Reading a designed interface on RuvC, one mutation at a time

Our target is the crossover junction endodeoxyribonuclease RuvC from Rhodopseudomonas palustris, an enzyme that cuts the four-way DNA junctions formed during recombination. The sequence we work with may be one domain of it.

Target, RuvC: MTQPPNRQPVRILGIDPGLRRTGWGVIESEGNRLVFIGCGSVEPPDTLPLAERLLAIHRGLAKVLADFAPDEAAVEQTFVNKDAGATLKLGQARGVAMLAPAMVGLSVAEYAPNLVKKTVVGAGHADKNQIQMMLKILLPKAEPPSADAADALAVAITHAHHRVAAARLKAVGA

The site is built mostly from two stretches of helix. One supplies T119, V120 and V121; the other runs from Q130 through M133, M134, K136 and I137 to L138. Between them is a loop, G122 to A126, and N32, R33 and P140 sit at the margins. So the target offers a greasy patch rich in methionine, a loop with exposed backbone, and a positive charge at K136.

The binder is a 73-residue helical minibinder.

Starting binder: DKLEILKERAVKLMQLFYQAMEDGADIDIILEILRKILRVAKLIAKETGNDEIYRAIKELYSEYKEKKERRNQ

Predicted complex (target, then binder):
Amino acid sequence: MTQPPNRQPVRILGIDPGLRRTGWGVIESEGNRLVFIGCGSVEPPDTLPLAERLLAIHRGLAKVLADFAPDEAAVEQTFVNKDAGATLKLGQARGVAMLAPAMVGLSVAEYAPNLVKKTVVGAGHADKNQIQMMLKILLPKAEPPSADAADALAVAITHAHHRVAAARLKAVGA
Amino acid sequence: DKLEILKERAVKLMQLFYQAMEDGADIDIILEILRKILRVAKLIAKETGNDEIYRAIKELYSEYKEKKERRNQ
Repeated sequence: MTQPPNRQPVRILGIDPGLRRTGWGVIESEGNRLVFIGCGSVEPPDTLPLAERLLAIHRGLAKVLADFAPDEAAVEQTFVNKDAGATLKLGQARGVAMLAPAMVGLSVAEYAPNLVKKTVVGAGHADKNQIQMMLKILLPKAEPPSADAADALAVAITHAHHRVAAARLKAVGA
Repeated sequence: DKLEILKERAVKLMQLFYQAMEDGADIDIILEILRKILRVAKLIAKETGNDEIYRAIKELYSEYKEKKERRNQ
């Protein structure tokens, strides 16, 4: 056996960044078992200047980090597309989403959207209804209030499945 | 425990179903996978008292069964 099984629960914060709405989800993972802990979203008023919206996202995530004390964090990667304005706005929110857990000393893993979909749904081009159906099976106690919260839980689940490989790569690269 | 085993089975079967859909699998393969999901979902509903998953999969099964019947006309 090259590595012992991970028998201790790991609390994982998943984040689905967005300037209008940033989703967050917290689960515990022990082996193949997943336990729902909490989920929600941070929704800064769109009438605020950009800097104040980014600050609201940061403060909302800092509260989640304080309230739930996760061990690891995971964020969805930005997907570059032909809508450059939407991509830039997502990048701004994503920067804050990565910074908040890093400031409290957590490792922050990044997952491509198609890997999140592949891991949770089994298909790389899954729609949001398919993700939500899988969450009903995987996390039956979760009642996410928004699609962004559901997507954040999917990111956390993705990390739970890949965290051993991600931790190994980080150790080698560091 | 029994419920965790059923849930793991349901997850794997649902992933197989969605992958088969993305791959454009034959409708008979889709229906076979859905039948297996229905059996597991029914057992989960019995264990939990919640048939939400079972009802959703039964609706999908009916949809694909109707598609097969149209193709055979």

Helix 1 does much of the work. The binder's V11 and M14 pack against the target's M134 and I137, with V11 also reaching L138. Q15 hydrogen-bonds to the backbone of T119 and V120, Y18 lies on V121, Q130 and M134, Q19 hydrogen-bonds to K118, and E22 packs on A123 and hydrogen-bonds to the backbone of G124 and H125. From helix 3, E52 forms a salt bridge with K136, I53 packs on I137, and A56 packs on M133. Everything here, structures and outcomes alike, is a computer model's opinion of the interface and not a laboratory measurement.

Each round mutates the best design so far, which I call the incumbent. Try to guess each result before I give it.

Round 1 combines K7R, M21L, A56M and S62R. On helix 1, K7 only grazes the target's I137 and P140, and M21 grazes Q130. On helix 3, A56 packs on M133, while S62 has no steady contact. The set ranks better than the starting design, so all four mutations are carried forward. M56 now packs on both M133 and K136, R7 settles on P140, and the unmutated M14 and I57 gain contact with M133. L21 and R62 touch nothing steadily. A likely contributor is the longer, nonpolar side chain at 56, which covers more of the target than alanine can, though the four mutations are not separated.

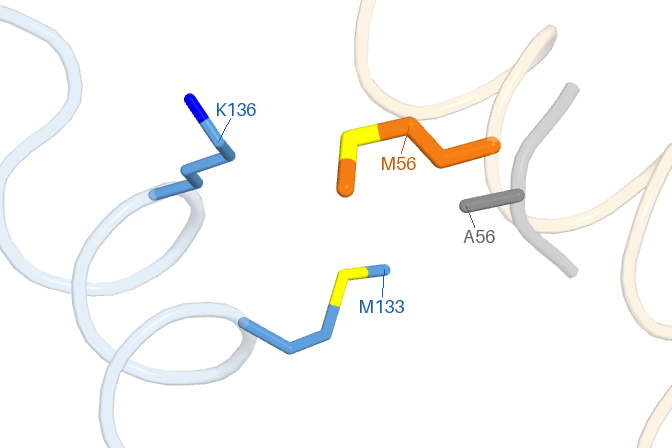
Close-up of A56M with the target's M133 and K136; the old side chain is gray, the new one orange and the target's residues blue. The close-ups each come from a single predicted structure, whose polar contacts are dashed; the description keeps to bonds found in a majority of the models.

Round 2 tries E4L/E52Y. The binder's E4, near the start of helix 1, brushes the target's N32 and R33; E52 holds its salt bridge with K136. The pair is predicted to be strongly damaging, and the incumbent stays. The model finds no placement it trusts, so there are no new contacts to read. Tyrosine offers no negative charge to K136, which may matter, but we can't tell which mutation does the harm.

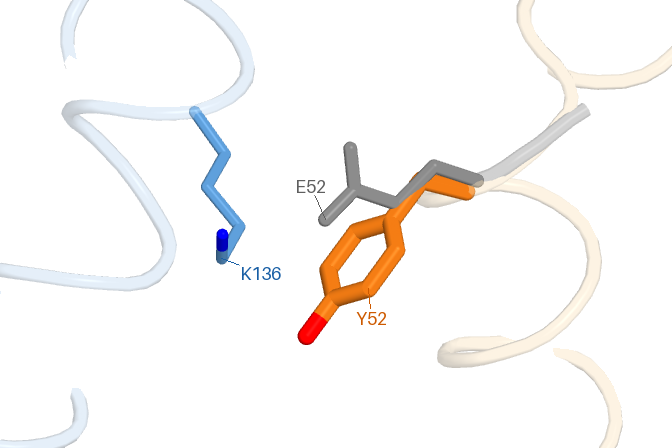
Close-up of E52Y beside the target's K136, with the variant laid onto the earlier design's pose.

Round 3 is Y18I/Q19W/I57M. In the incumbent, Y18 packs on the target's V121, Q130, M133 and M134, Q19 hydrogen-bonds to K118, and I57 on helix 3 packs on M133. The triple ranks far worse and is dropped. Again the binder has no reliable placement. One plausible reason is that isoleucine lacks the aromatic ring with which Y18 covers that patch, but the other two mutations could share the blame.

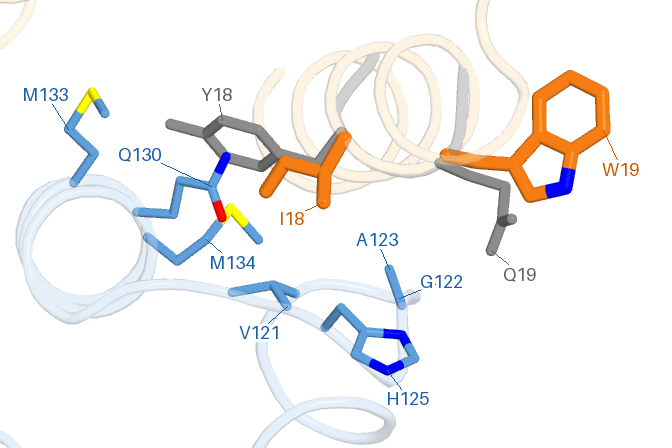
Close-up of Y18I and Q19W among the target's V121, G122, A123, H125, Q130, M133 and M134.

Round 4 brings E8S, Q15E and E52R. E8 just brushes the target's N32. Q15 hydrogen-bonds to the backbone of T119 and V120 while packing on V121 and G122, and E52 is still paired with K136. This combination is computed to be highly unfavorable, so the incumbent is unchanged. With no dependable pose, the contacts are silent. The simplest inference concerns charge: R52 would set a positive side chain against the positive K136, where like charges repel.

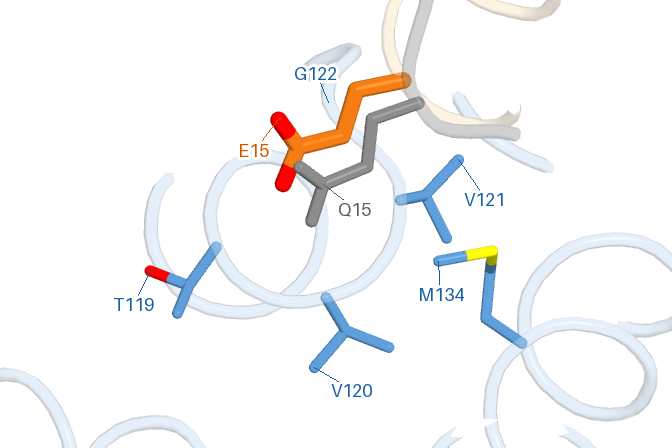
Close-up of Q15E with the target's T119, V120, V121, G122 and M134.

Round 5 stays on helix 3 with E52Q/I53L. E52 carries the salt bridge to K136, and I53 packs on the target's I137. The pair ranks lower, a plain loss but not a collapse, and is not kept. L53 still packs on I137, whereas Q52 has no steady contact and I57 loses its hold on M133. Neutral glutamine cannot form the salt bridge, which may account for part of the loss.

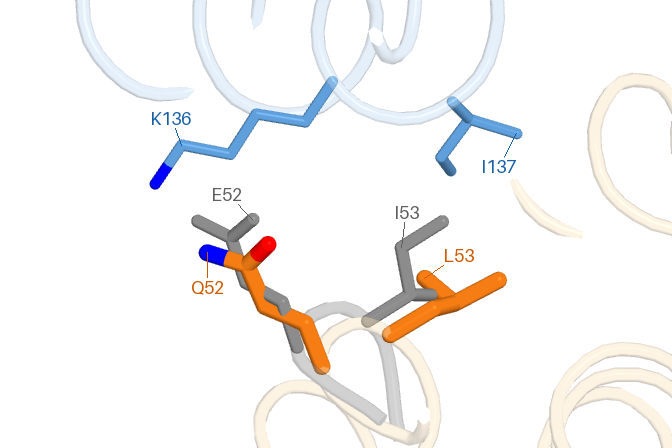
Close-up of I53L and E52Q with the target's K136 and I137.

Round 6 returns to helix 1 with E4A, V11L, Q15H and Q19I. E4 grazes N32 and R33, V11 packs on M134, I137 and L138, Q15 makes its two backbone hydrogen bonds, and Q19 bonds to K118. The result ranks far worse, and the incumbent holds. This time there is a pose to inspect. H15 keeps the hydrogen bond to V120 but not the one to T119; L11 loses I137; I19 packs on G122 instead of bonding to K118; A4 touches nothing steadily; and E22 loses its bond to the backbone of H125. Weaker polar contact with the target's loop and its neighbors is a reasonable suspect.

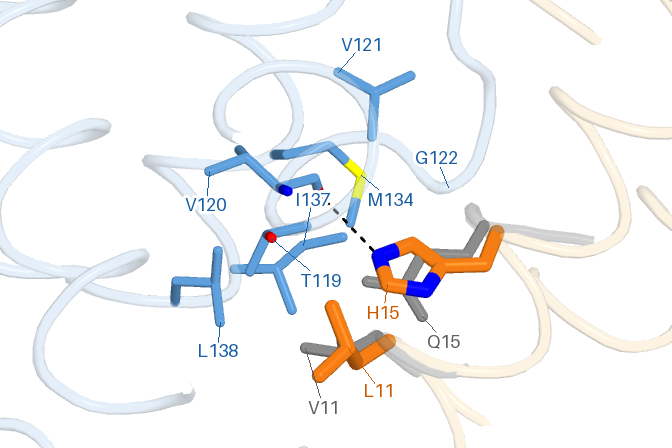
Close-up of Q15H and V11L with the target's T119, V120, V121, G122, M134, I137 and L138.

Round 7 is E4D/Q19H/E22L/I57V. E4 and Q19 have the contacts just described, E22 packs on the target's A123 and hydrogen-bonds to the backbone of H125, and I57 packs on M133. Together these are predicted to be severely damaging, and none is retained. L22 now only skims A123, H19 skims G122, V57 has a lighter touch on M133, and D4 has no steady contact. Leucine has no polar group to replace glutamate's hydrogen bond, a likely part of the cost.

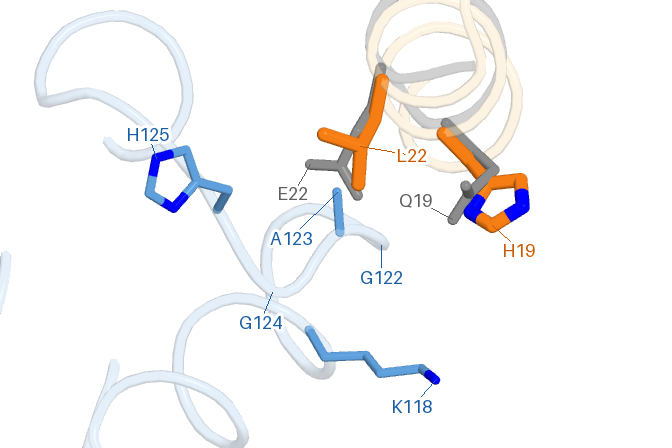
Close-up of E22L and Q19H with the target's K118, G122, A123, G124 and H125.

Round 8 mixes V11T, Y18F, K36Q and E52S. V11 and Y18 pack on the methionine-rich patch, E52 pairs with K136, and K36 on helix 2 has no steady contact. The set is tolerated: it ranks about level with the incumbent, which therefore stays. F18 keeps V121, Q130 and M134 but not M133. T11 holds only L138, S52 loses the salt bridge, Q36 remains without contact, and M14 and I57 let go of M133. Phenylalanine preserves the aromatic ring, which may help the design absorb these losses.

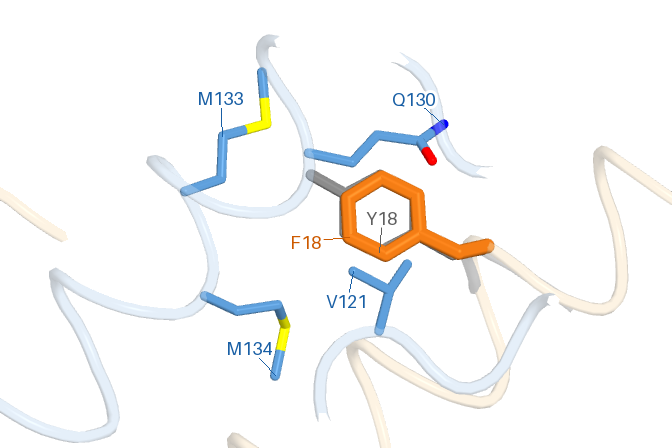
Close-up of Y18F with the target's V121, Q130, M133 and M134.

Round 9 is a compact test, Q15M/Y18Q, at neighboring turns of helix 1. Q15 bonds to the backbone of T119 and V120, and Y18 packs on V121, Q130, M133 and M134. The double mutant ranks far worse and is discarded. No convincing pose emerges. The swap puts a nonpolar chain where a polar one was bonding and a polar chain where a ring was packing, so a mismatch of polarity is a fair inference.

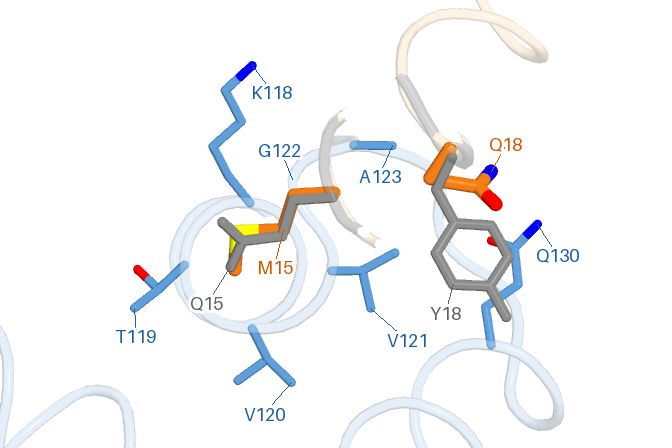
Close-up of Y18Q and Q15M near the target's K118, T119, V120, V121, G122, A123 and Q130, with the variant laid onto the earlier design's pose.

Round 10 offers R7F/Q19Y/I57T. The incumbent's R7 packs on the target's P140, Q19 bonds to K118, and I57 packs on M133. The trio is computed to be very unfavorable, and the incumbent remains. Yet F7 still packs on P140, Y19 lightly meets K118, G122 and A123, and T57 keeps a faint touch on M133. These contacts don't explain so large a drop.

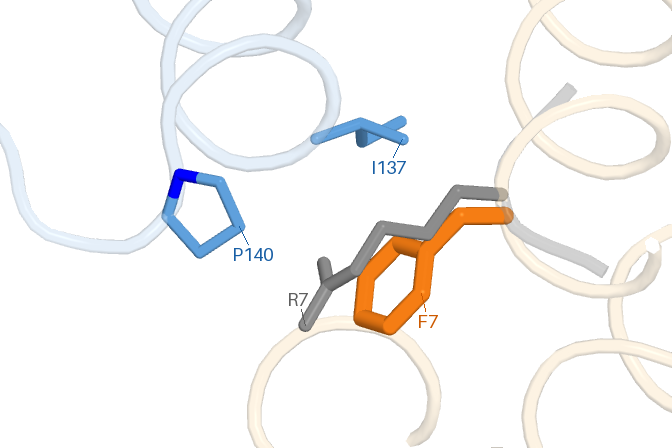
Close-up of R7F with the target's I137 and P140.

Round 11 places two tyrosines on helix 1, V11Y and Q15Y, alongside E22L. V11 packs on M134, I137 and L138; Q15 and E22 hydrogen-bond to the target's backbone. The combination is predicted to be heavily damaging, and nothing carries forward. The model commits to no pose. Tyrosine is much bulkier than valine, so crowding at 11 is possible, but E22L also removes a hydrogen bond, and the round cannot separate them.

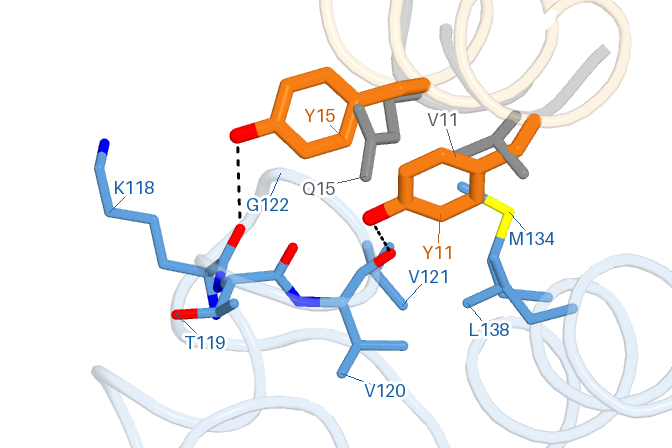
Close-up of Q15Y and V11Y with the target's K118, T119, V120, V121, G122, M134 and L138.

Round 12 pairs E22V with M56S. E22 packs on A123 and bonds to the backbone of H125; M56, gained in the first round, packs on M133 and K136. This ranks far worse, so both original residues stay. S56 still packs on M133 but loses K136, V22 barely reaches A123, and M14 drops M133. Valine, like leucine before it, cannot make glutamate's hydrogen bond, which again looks like a likely contributor.

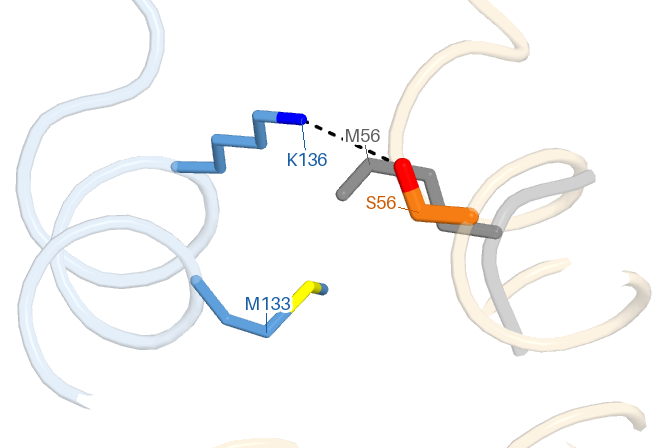
Close-up of M56S with the target's M133 and K136.

Round 13 tests Y18F/Q19S/E32S. Y18 packs on V121, Q130, M133 and M134, Q19 hydrogen-bonds to K118, and E32 on helix 2 has no steady contact. The trio ranks better, and it becomes the new incumbent. F18 keeps V121, Q130 and M134, S19 merely grazes G122, and S32 stays without contact. M14 and I57 both lose M133, so the gain comes despite fewer contacts. Perhaps a ring without tyrosine's hydroxyl suits this nonpolar patch, but the round doesn't isolate that effect.

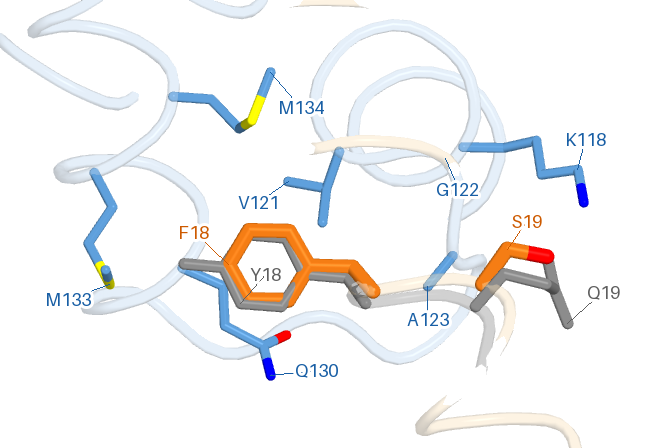
Close-up of Y18F and Q19S with the target's K118, V121, G122, A123, Q130, M133 and M134.

Round 14 is V11T/I30L. In the new incumbent, V11 packs on the target's I137 and L138, while I30 on helix 2 has no steady contact. The pair is predicted to be advantageous, and both mutations are kept. T11 packs on L138 alone, and L30 still touches nothing steadily. The contacts don't explain the improvement; they show only that threonine, close to valine in size, can be accommodated here.

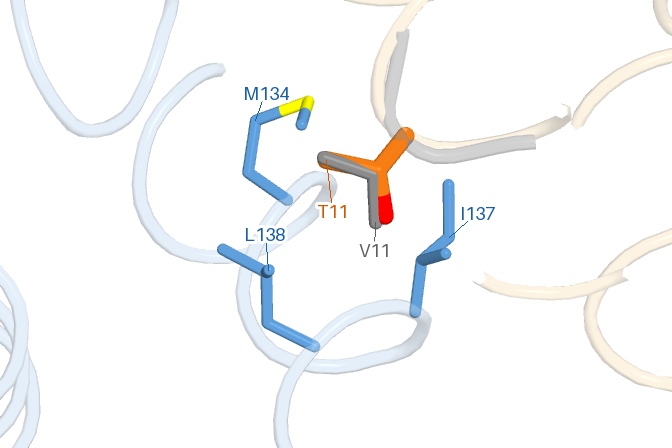
Close-up of V11T with the target's M134, I137 and L138.

Round 15 combines D26P, K36Q and E52S. D26, in a loop, and K36 have no steady contact with the target; E52 has its salt bridge to K136. The set is tolerated, ranking about the same, so the incumbent is not replaced. S52 has no steady contact, and neither do P26 and Q36. As in round 8, the salt bridge disappears without a net loss, which suggests its contribution to the predicted ranking is modest or can be offset.

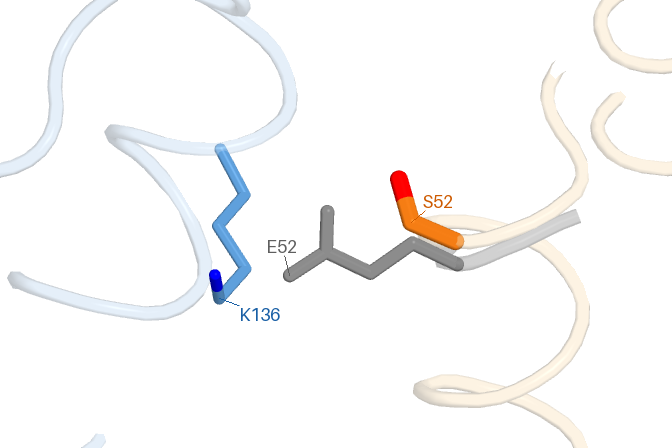
Close-up of E52S with the target's K136.

Round 16 asks about T11I/F18Q. T11 packs on L138, and F18 packs on V121, Q130, M133 and M134. The double mutant ranks far lower and is rejected. The model has no trustworthy pose to show. Glutamine replaces a nonpolar ring with a polar chain, the likelier source of trouble, although T11I is not tested alone.

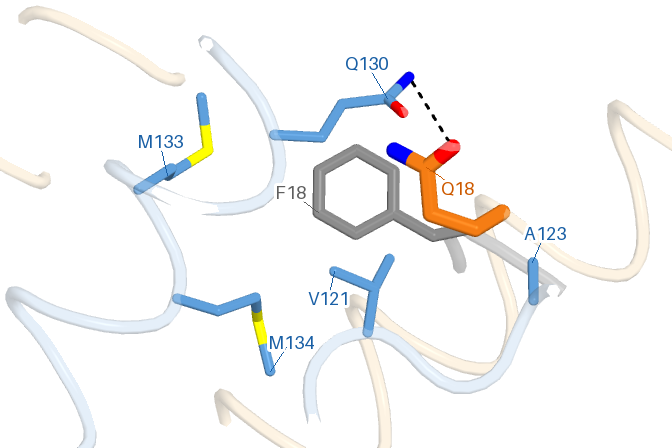
Close-up of F18Q with the target's V121, A123, Q130, M133 and M134.

Round 17 takes R7K, F18I and E22V. R7 packs on P140, F18 covers its four-residue patch, and E22 packs on A123 and hydrogen-bonds to the backbone of G124 and H125. The set is computed to be deeply unfavorable, and the incumbent stands. Here the binder moves to a different pose: I18 packs on the target's T119, V120 and H161, V22 packs on H161 and H162, and K7 has no steady contact. Losing both the ring at 18 and the polar group at 22 may release the original placement.

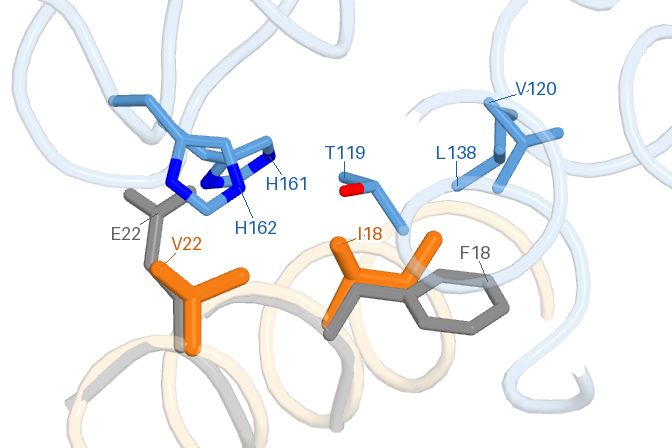
Close-up of F18I and E22V with the target's T119, V120, L138, H161 and H162, with the old binder laid onto the new pose.

That closes the series. The overall best is the incumbent from round 14, which carries K7R, V11T, Y18F, Q19S, M21L, I30L, E32S, A56M and S62R. It ranks far better than the starting design, and its interface is predicted with confidence, though whether it binds remains unknown.

Final binder: DKLEILRERATKLMQLFFSALEDGADIDILLSILRKILRVAKLIAKETGNDEIYRMIKELYREYKEKKERRNQ

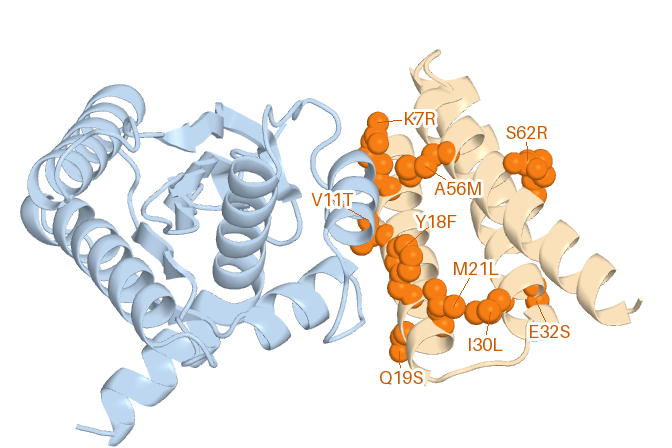
The whole final complex, with the target in pale blue, the binder in pale orange and the side chains that differ from the start as orange spheres.

So what does this target seem to want? The predictions favor an aromatic residue at binder position 18, against V121, Q130, M133 and M134. Tyrosine and phenylalanine both appear in well-ranked designs, while every set containing isoleucine or glutamine there falls far behind. At 15, they favor keeping glutamine, which bonds to the backbone of T119 and V120; glutamate, histidine, methionine and tyrosine all appear in sets that fail badly. At 22, they favor glutamate for the loop backbone at G124 and H125, and advise against leucine and valine. These replacements always came in company, so the pattern is suggestive, not proof.

On helix 3, a long nonpolar side chain at 56 is the better bet for M133 and K136. The unmutated M14 and L60 also serve the greasy patch, on M134 and I137 and on M133 respectively, and I53 packs on I137. At 11, valine and threonine both work, with tyrosine a risk. At 19, small serine is acceptable, and the bond to K118 appears dispensable.

At 52, glutamate can pair with K136, but serine is tolerated in two sets; arginine, which brings a like charge, is best avoided. Position 7 is less settled: arginine packs on P140 in the best design, but its alternatives were only tested in company. In short, the predictions favor a ring and nonpolar chains over the methionine-rich helix, and well-placed polar side chains where the target exposes its backbone.